Scientist: What surface does this nanobody cover on its target, an SGNH hydrolase domain-containing protein from the Enterobacter cloacae complex?

The target sequence is: MITVNQEKLDIVAAMKPQRVVITWMMTGVNSIQIPQEAVAGILDTINLIKRVSPESKIIVIGPVPQWKQNLVAVMLKYWDEFHTYPPKYMDFELDKSMFTWDEALKSGLEPHGVKYISALNEMCNEQGCITRVGDGVKDLSAADWGHLTPASSAYLVDKIKGQLLN

The starting nanobody is: QVQLQESGGGLVQAGGSLRLSCAGSGRTFSDYIMAWFRQAPGKEREFVSSIQFDGDLTVYRDSVKGRFTIARDNAANAVYLQMNSLKPEDTAVYYCAAISWRTRKRYWGQGTQVTVSS

Predicted structure:
Amino acid sequence: MITVNQEKLDIVAAMKPQRVVITWMMTGVNSIQIPQEAVAGILDTINLIKRVSPESKIIVIGPVPQWKQNLVAVMLKYWDEFHTYPPKYMDFELDKSMFTWDEALKSGLEPHGVKYISALNEMCNEQGCITRVGDGVKDLSAADWGHLTPASSAYLVDKIKGQLLN
Amino acid sequence: QVQLQESGGGLVQAGGSLRLSCAGSGRTFSDYIMAWFRQAPGKEREFVSSIQFDGDLTVYRDSVKGRFTIARDNAANAVYLQMNSLKPEDTAVYYCAAISWRTRKRYWGQGTQVTVSS
């Protein structure tokens, strides 16, 4: 999977890949406070990519689940407070603003012909968002408050690979 | 079975430091996340900090980040909580916990009192 930002545009120009995948990250964009600014920035990035590689298919993957604090702390707090092992899907201390961002990004990008893949759609349900993809500590969905573990990244890619290849 | 014993609590002035220790017996800590919780009178027990068995992933509640440091010593089968810049709101009984996600088991120590006077 290829993630592109300003620093990687030269690589795209040289490689001319069949597909370019842009992932939404909160880091380095602390000045972005509303979804409309994120949509505009992503569209600008897409236009730059199209200029150097016009035949590349552009795919945007939306935000992954984010928690109000480190997921380990969230799960341990849940376990202590509710006296039971945390459920596989939960909304306890989930940052629900990511659903608002996901909808705004989809609505803002799809009219411009951008293929949008919702990570939240694959990782969340009515009980909340996935906390783990296996039974070990390294199989938790996040390594911190919002960055996927290697195991959960592989899980997400496996779930969306059909969408990536179409 | 894992048995846990905390030590190192006491009375300290605001701005001071304490180092809590948690010694384990029965099984080594290498299979467990080690954690510190605390409970003030009349309050629910709350998470303070945790450390994974390899020592690389540490987690802190926001109110103690930068002031508290968790560490483990696998050779001594112990975990420590260095508490600096203590505040009156840190006053609580501090509990050590050993937690296995794989077996879904938790073990608690008996607690050690930390009192921070203003």
């Amino acid at each position: 999977m290829i993630t592109v930002n300003q620093e990687k545009l030269d690589i795209v120009a040289a490689m001319k890949p069949q597909r370019v995948v842009i992932t939404w990250m909160m880091t380095g964009v602390n000045s972005i406070q509303i979804p409309q600014e994120a949509v505009a920035g992503i569209l600008d990035t897409i236009n730059l990519i199209k200029r150097v590689s016009p035949e590349s298919k552009i795919i945007v993957i939306g935000p992954v689940p984010q928690w109000k604090q480190n997921l380990v702390a969230v799960m341990l707090k849940y376990w202590d407070e509710f006296h039971t092992y945390p459920p596989k899907y939960m909304d306890f201390e989930l940052d629900k603003s990511m659903f608002t961002w996901d909808e705004a990004l989809k609505s803002g990008l799809e009219p411009h012909g951008v293929k949008y893949i919702s990570a939240l759609n694959e990782m969340c349900n009515e009980q909340g968002c996935i906390t783990r993809v296996g039974d070990g500590v390294k199989d938790l969905s996040a390594a911190d408050w919002g960055h996927l573990t290697p195991a959960s990244s592989a899980y997400l890619v496996d779930k969306i690979k059909g969408q990536l290849l179409n | 079975q894992v048995q846990l014993q905390e030590s190192g609590g006491g009375l300290v002035q605001a701005g001071g430091s304490l180092r809590l220790s948690c010694a384990g017996s029965g099984r080594t800590f290498s299979d467990y996340i080690m954690a510190w919780f605390r409970q003030a009178p009349g309050k629910e027990r709350e998470f303070v900090s945790s450390i994974q068995f390899d020592g690389d992933l540490t987690v802190y509640r926001d109110s103690v980040k930068g002031r508290f440091t968790i560490a483990r010593d696998n050779a001594a089968n112990a975990v420590y909580l260095q508490m600096n810049s203590l505040k009156p709101e840190d006053t609580a009984v501090y509990y050590c916990a050993a937690i296995s996600w794989r077996t879904r088991k938790r073990y608690w120590g008996q607690g050690t009192q930390v009192t921070v006077s203003s």

Colleague: It covers a helix bearing target L76, W79 and D80, and neighboring loops that include Y85 and the stretch from R132 to L140. The binder's framework residues F37, R45 and F47 meet the helix, its I33 and Q52 touch target V137, and its CDR3 spans both regions. Numbering is sequential along each chain, without an antibody scheme. All structures and binding effects here are inferred by computation, not observed.

Scientist: What does the binder mutation W101->M do in CDR3?

Colleague: Predicted affinity rises sharply, and the mutation is kept. Tryptophan lies against target M75, L76, W79, Y85, V137 and L140. Methionine leaves the helix and settles against R132, G136, V137 and L140. The pose shifts, and binder D31 gains a hydrogen bond to the backbone of target V137. A slimmer, flexible hydrophobic chain may let the binder sit better against this loop.

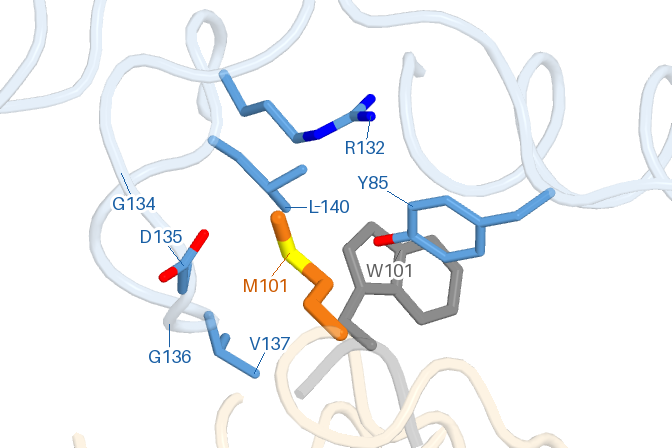
W101->M near target R132, V137 and L140, with the old side chain gray, the new one orange and target residues blue. In every panel, a dashed line is a polar contact in that particular model; the description keeps to bonds found in a majority of the models.

Scientist: With M101 in place, what about D31->N in CDR1?

Colleague: That candidate ranks lower. Asparagine loses the hydrogen bond to target V137 and finds no stable partner. The binder shifts, separating its M101 from target R132. Since the two side chains are similar in size, the carboxylate may be what matters.

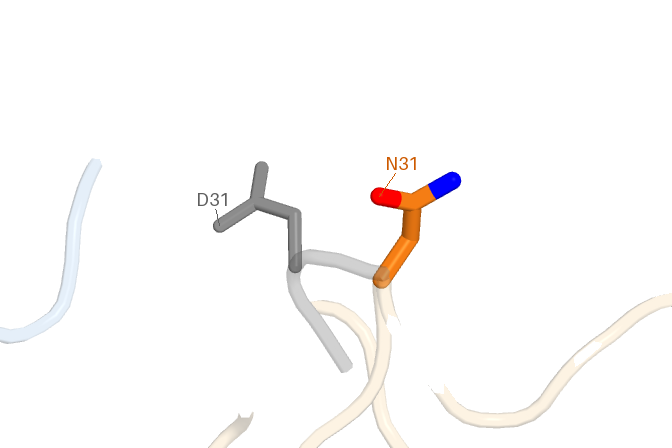
D31->N, with the old binder laid onto the new pose and no target residue near enough to draw.

Scientist: And F53->W in CDR2?

Colleague: The ranking is essentially unchanged, so phenylalanine stays. Neither ring makes a lasting contact with the target, which probably explains the indifference.

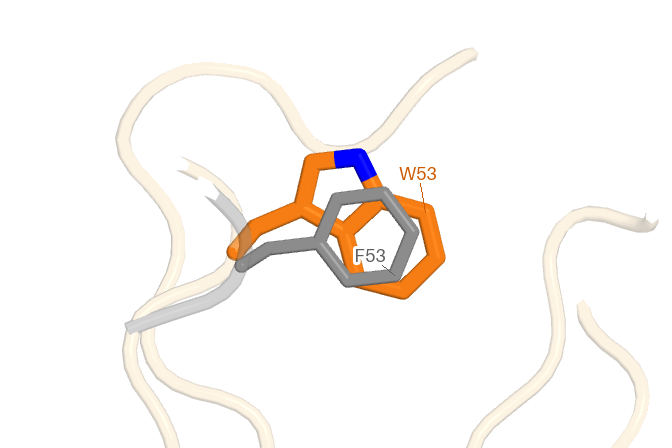
F53->W, with no target residue near enough to draw.

Scientist: How does D31->Y fare?

Colleague: It comes out far behind in the prediction. Aspartate bonds to the target backbone at V137, whereas the tyrosine candidate cannot be placed reliably. A bulky neutral ring may be a poor substitute for a short hydrogen-bond acceptor.

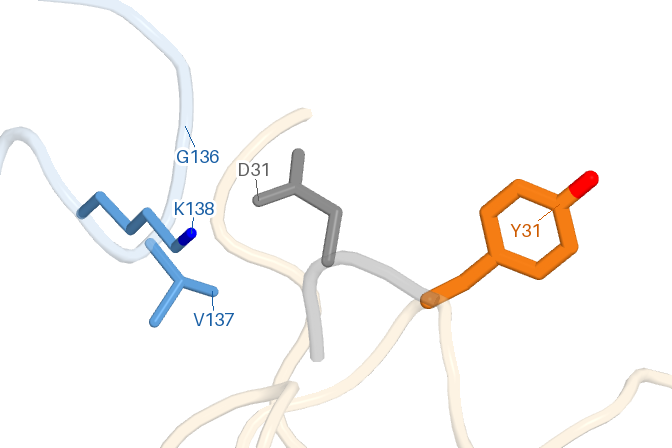
D31->Y laid onto the earlier design's pose, beside target G136, V137 and K138.

Scientist: What if the charge is reversed in CDR3, with R106->D?

Colleague: Predicted affinity falls steeply. In the best design so far, this arginine forms a salt bridge with target D80, rests on W79 and hydrogen-bonds to the backbone of L76. No dependable pose emerges with aspartate, which would presumably face D80 with a repelling charge.

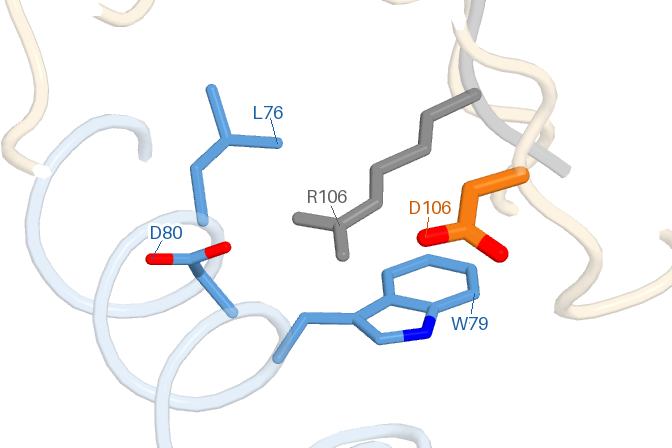
R106->D with target L76, W79 and D80.

Scientist: What does D31->L give?

Colleague: It ranks much lower, and its binding arrangement is uncertain. Leucine is roughly aspartate's shape, but its side chain cannot make the hydrogen bond to target V137. That suggests polarity matters here as well as size.

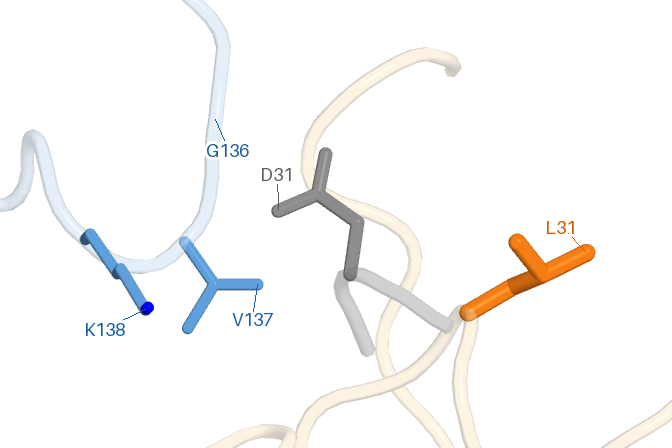
D31->L laid onto the earlier design's pose, near target G136, V137 and K138.

Scientist: And M101->Y?

Colleague: This candidate falls well behind in the prediction. Methionine's fit against target R132, G136, V137 and L140 gives way to no trustworthy pose. Together with the tryptophan result, this suggests that a rigid aromatic ring fits the site poorly.

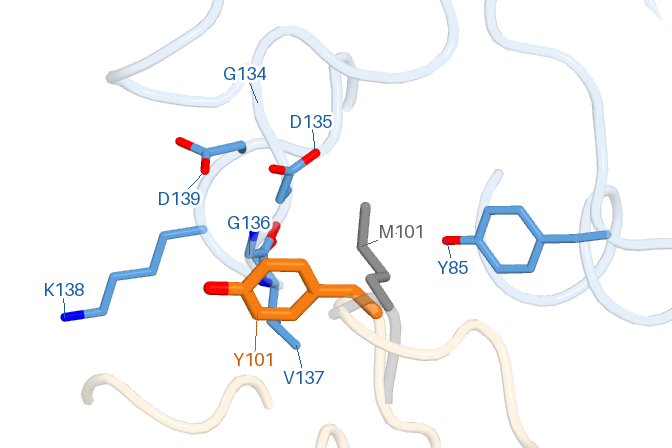
M101->Y laid onto the earlier design's pose, with target Y85 and the loop from G134 to D139.

Scientist: What happens when R106->G removes that side chain?

Colleague: Predicted affinity falls. Glycine makes a backbone hydrogen bond to target W79, but arginine's packing and salt bridge are gone, and binder R45 also loses its bridge to target D80. New contacts elsewhere apparently fail to compensate. The penalty is smaller than with aspartate, perhaps because glycine adds no repulsion.

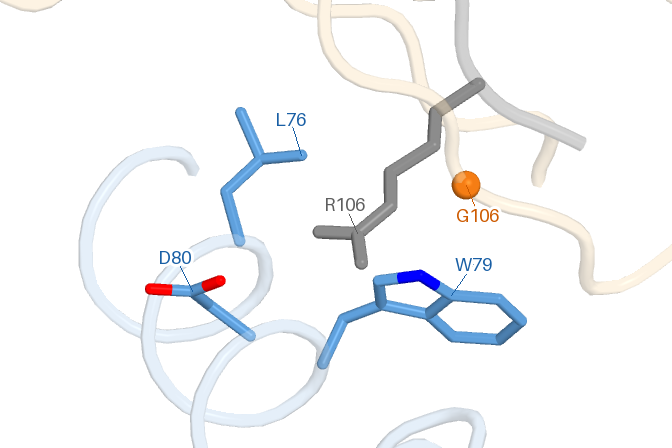
R106->G beside target L76, W79 and D80.

Scientist: How about I99->V, also in CDR3?

Colleague: It ranks higher and joins M101 in the best design so far. Both isoleucine and the smaller valine make hydrophobic contact with target L76, so the contacts do not explain the gain.

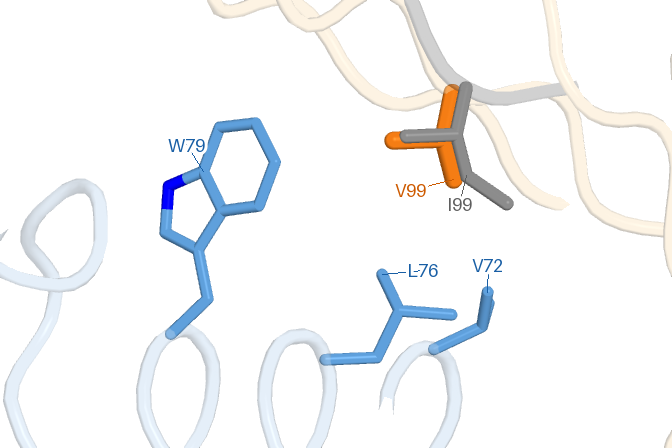
I99->V with target V72, L76 and W79.

Scientist: On that background, what does M101->G do?

Colleague: Predicted affinity drops a long way. Glycine keeps none of methionine's contacts with the target loop, and the binder adopts a different pose. Being smaller than tryptophan is evidently not enough, and the position seems to need a side chain that fills the space by target V137 and L140.

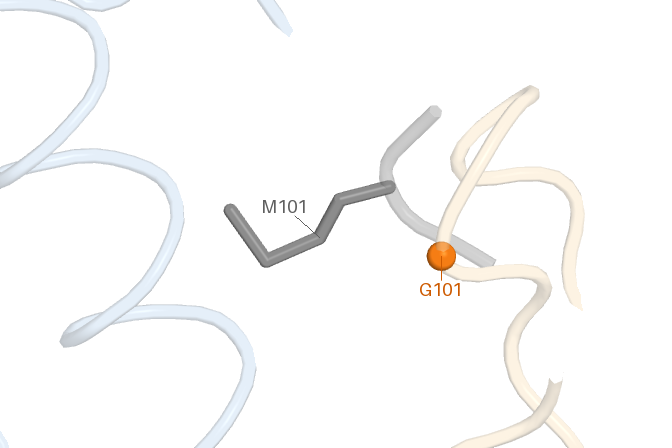
M101->G, with the old binder laid onto the new pose and no target residue within drawing range.

Scientist: What about Y32->W in CDR1?

Colleague: It comes out about level in the prediction, and tyrosine is retained. Either ring only grazes target V137. Binder D31 loses its hydrogen bond, while binder M101 gains a backbone bond to target Y85 and binder F53 reaches target K138. These and other exchanges may cancel out.

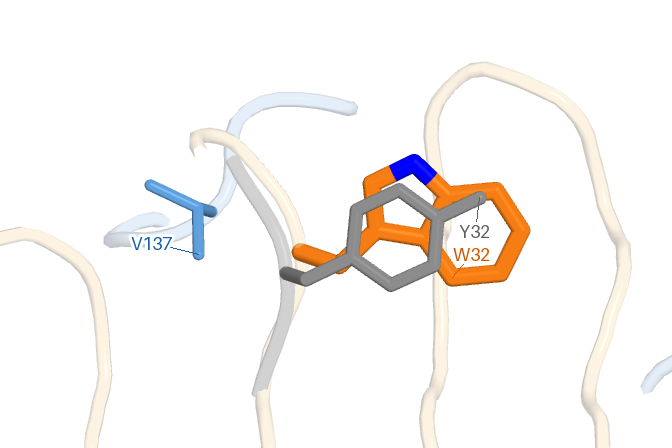
Y32->W next to target V137.

Scientist: And a small polar residue, D31->S?

Colleague: The candidate ranks lower. Aspartate here touches target G136 and bonds to the V137 backbone, and serine sustains neither contact. The pose shifts, with binder F37, F47 and V99 gaining helix contacts while M101 loses target R132. Polarity alone does not seem sufficient.

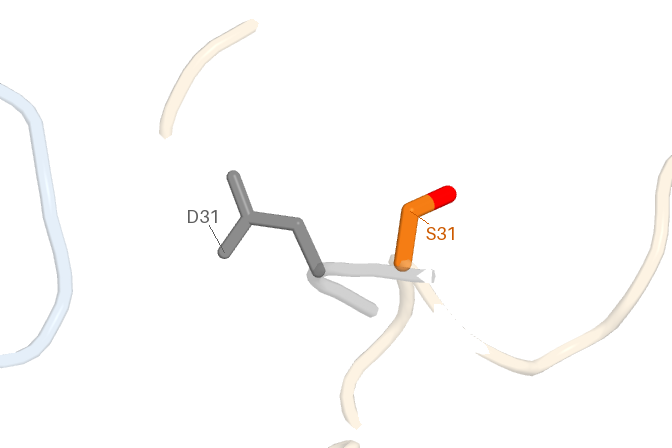
D31->S, with the old binder laid onto the new pose and no target residue close enough to show.

Scientist: What is the effect of R104->Y in CDR3?

Colleague: Predicted affinity falls heavily. Arginine lies against target Y85, close to the like-charged R132. Removing that charge might look helpful, but the tyrosine candidate has no convincing placement, so the structural cause remains unclear.

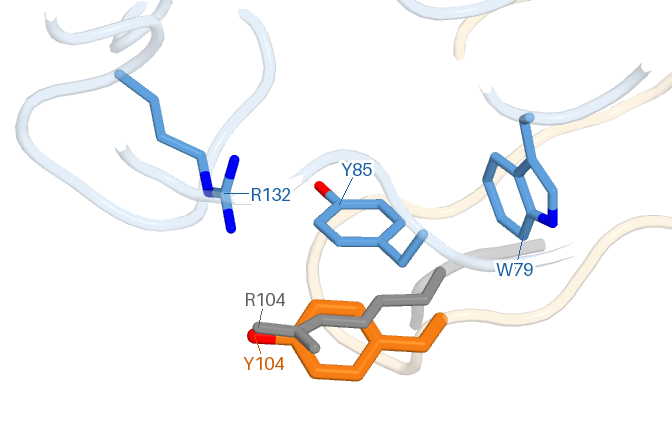
R104->Y with target W79, Y85 and R132.

Scientist: How does D31->N fare now that the binder carries V99?

Colleague: It again comes out behind in the prediction. The contacts with target G136 and V137 disappear and the pose moves. As before, binder L57 loses target A143, and binder E44 approaches the like-charged target E81. The preference for aspartate holds on both backgrounds.

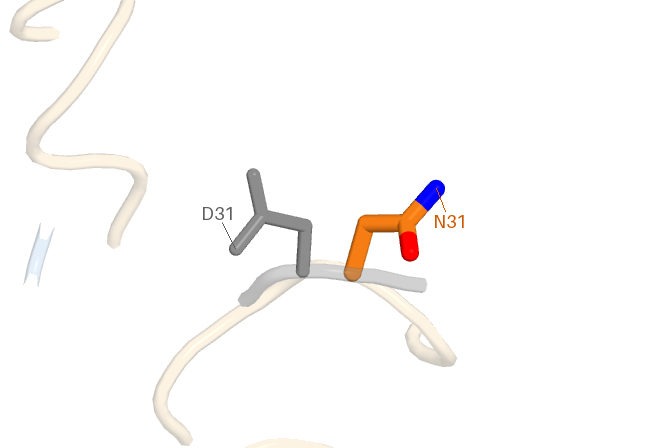
D31->N on the V99 background, with the old binder laid onto the new pose and no target residue near enough to draw.

Scientist: What if M101->W restores the starting residue?

Colleague: It ranks far lower. Tryptophan regains target M75, L76, W79 and Y85, with a backbone hydrogen bond to Y85, but gives up R132 and G136. Binder D31 loses target G136 too. Touching more of the target does not guarantee a better prediction, and the fit against the loop may count for more here.

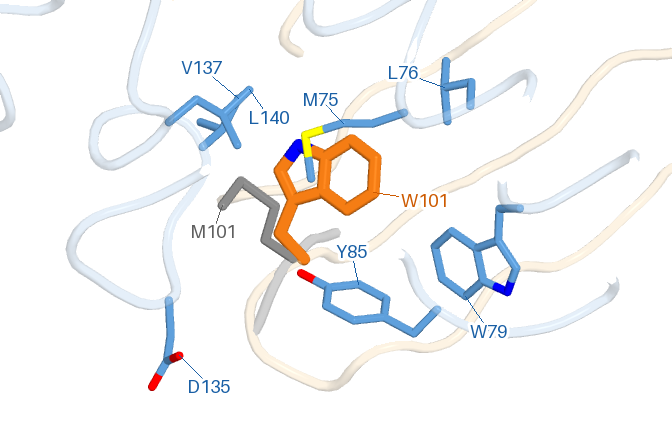
M101->W among target M75, L76, W79, Y85, V137 and L140.

Scientist: And R104->I?

Colleague: That candidate lands far behind in the prediction. Isoleucine keeps target Y85, adds W79 and removes the like-charge pairing with R132, while binder D31 loses its touch on target G136. Those contacts hardly account for so large a drop. Since tyrosine also fares badly, arginine's length or charge may contribute in a way they do not reveal.

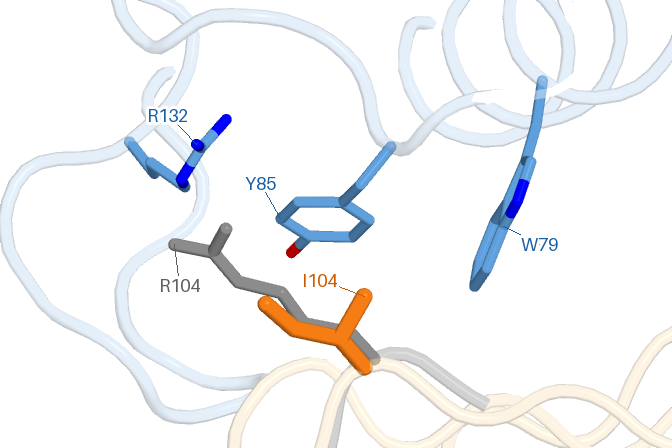
R104->I beside target W79, Y85 and R132.

Scientist: What does V99->L do?

Colleague: Predicted affinity rises, and leucine is carried forward. It keeps valine's contact with target L76 and also reaches W79. Binder Q52 gains a hydrogen bond to the target V137 backbone and contact with K138, although some contacts go, including binder D31 with target G136. Leucine branches farther from the backbone than valine or isoleucine, so shape may matter more than size on this hydrophobic helix face.

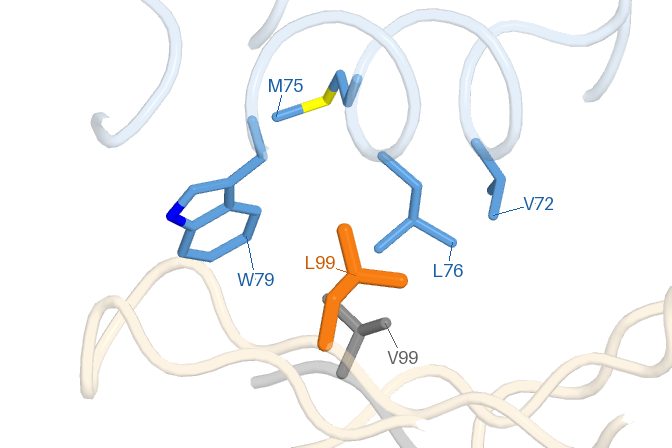
V99->L with target V72, M75, L76 and W79.

Scientist: How about R102->L in CDR3?

Colleague: It ranks lower, so arginine stays. The backbone-to-backbone hydrogen bond with target D135 survives, but the packing against D135 is lost, as are binder Q52's new contacts. A long, positive side chain plausibly suits this acidic neighbor better than leucine does.

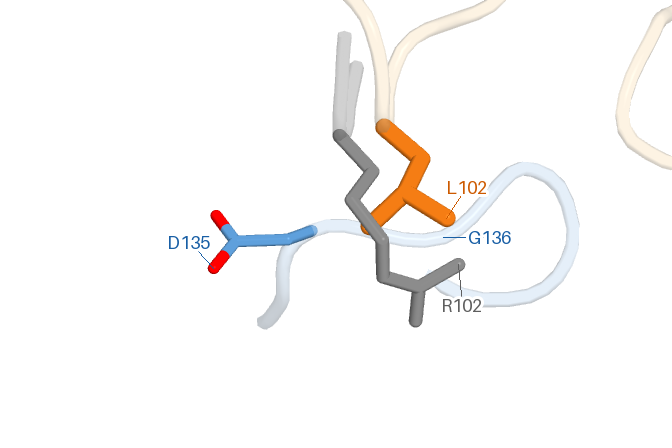
R102->L near target D135 and G136.

Scientist: Which design is best overall?

Colleague: The one carrying W101->M and I99->L, the latter reached through valine. It ranks far above the start, and its interface is predicted with confidence.

Its sequence is: QVQLQESGGGLVQAGGSLRLSCAGSGRTFSDYIMAWFRQAPGKEREFVSSIQFDGDLTVYRDSVKGRFTIARDNAANAVYLQMNSLKPEDTAVYYCAALSMRTRKRYWGQGTQVTVSS

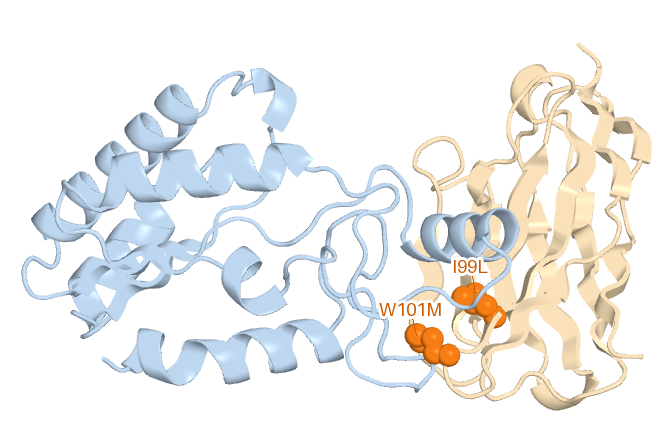
The whole final complex, with the target pale blue, the binder pale orange and the side chains changed by I99->L and W101->M as orange spheres.

Scientist: So what does this target want from a binder?

Colleague: The predictions favor a binder that engages both the helix and the adjacent loop. On the helix, they favor leucine at binder position 99 against target L76 and W79, and arginine at 106 paired with target D80. The framework contributes too, with binder F37 and W108 on target L76, and binder E44 bridging to target K77.

On the loop, they favor flexible, hydrophobic methionine at binder position 101 against target V137 and L140, with arginine at 102 beside target D135 and at 104 beside the nearby Y85. Binder I33 and Q52 also meet target V137. Aspartate at binder position 31 outranks every replacement tried, although it is not among the final design's main contacts and those comparisons all precede L99.

The changes to avoid, by these predictions, are an aromatic ring or glycine at 101, an acid or glycine at 106, and hydrophobic replacements for the arginines at 102 and 104, even where a nearby like charge makes the swap look attractive.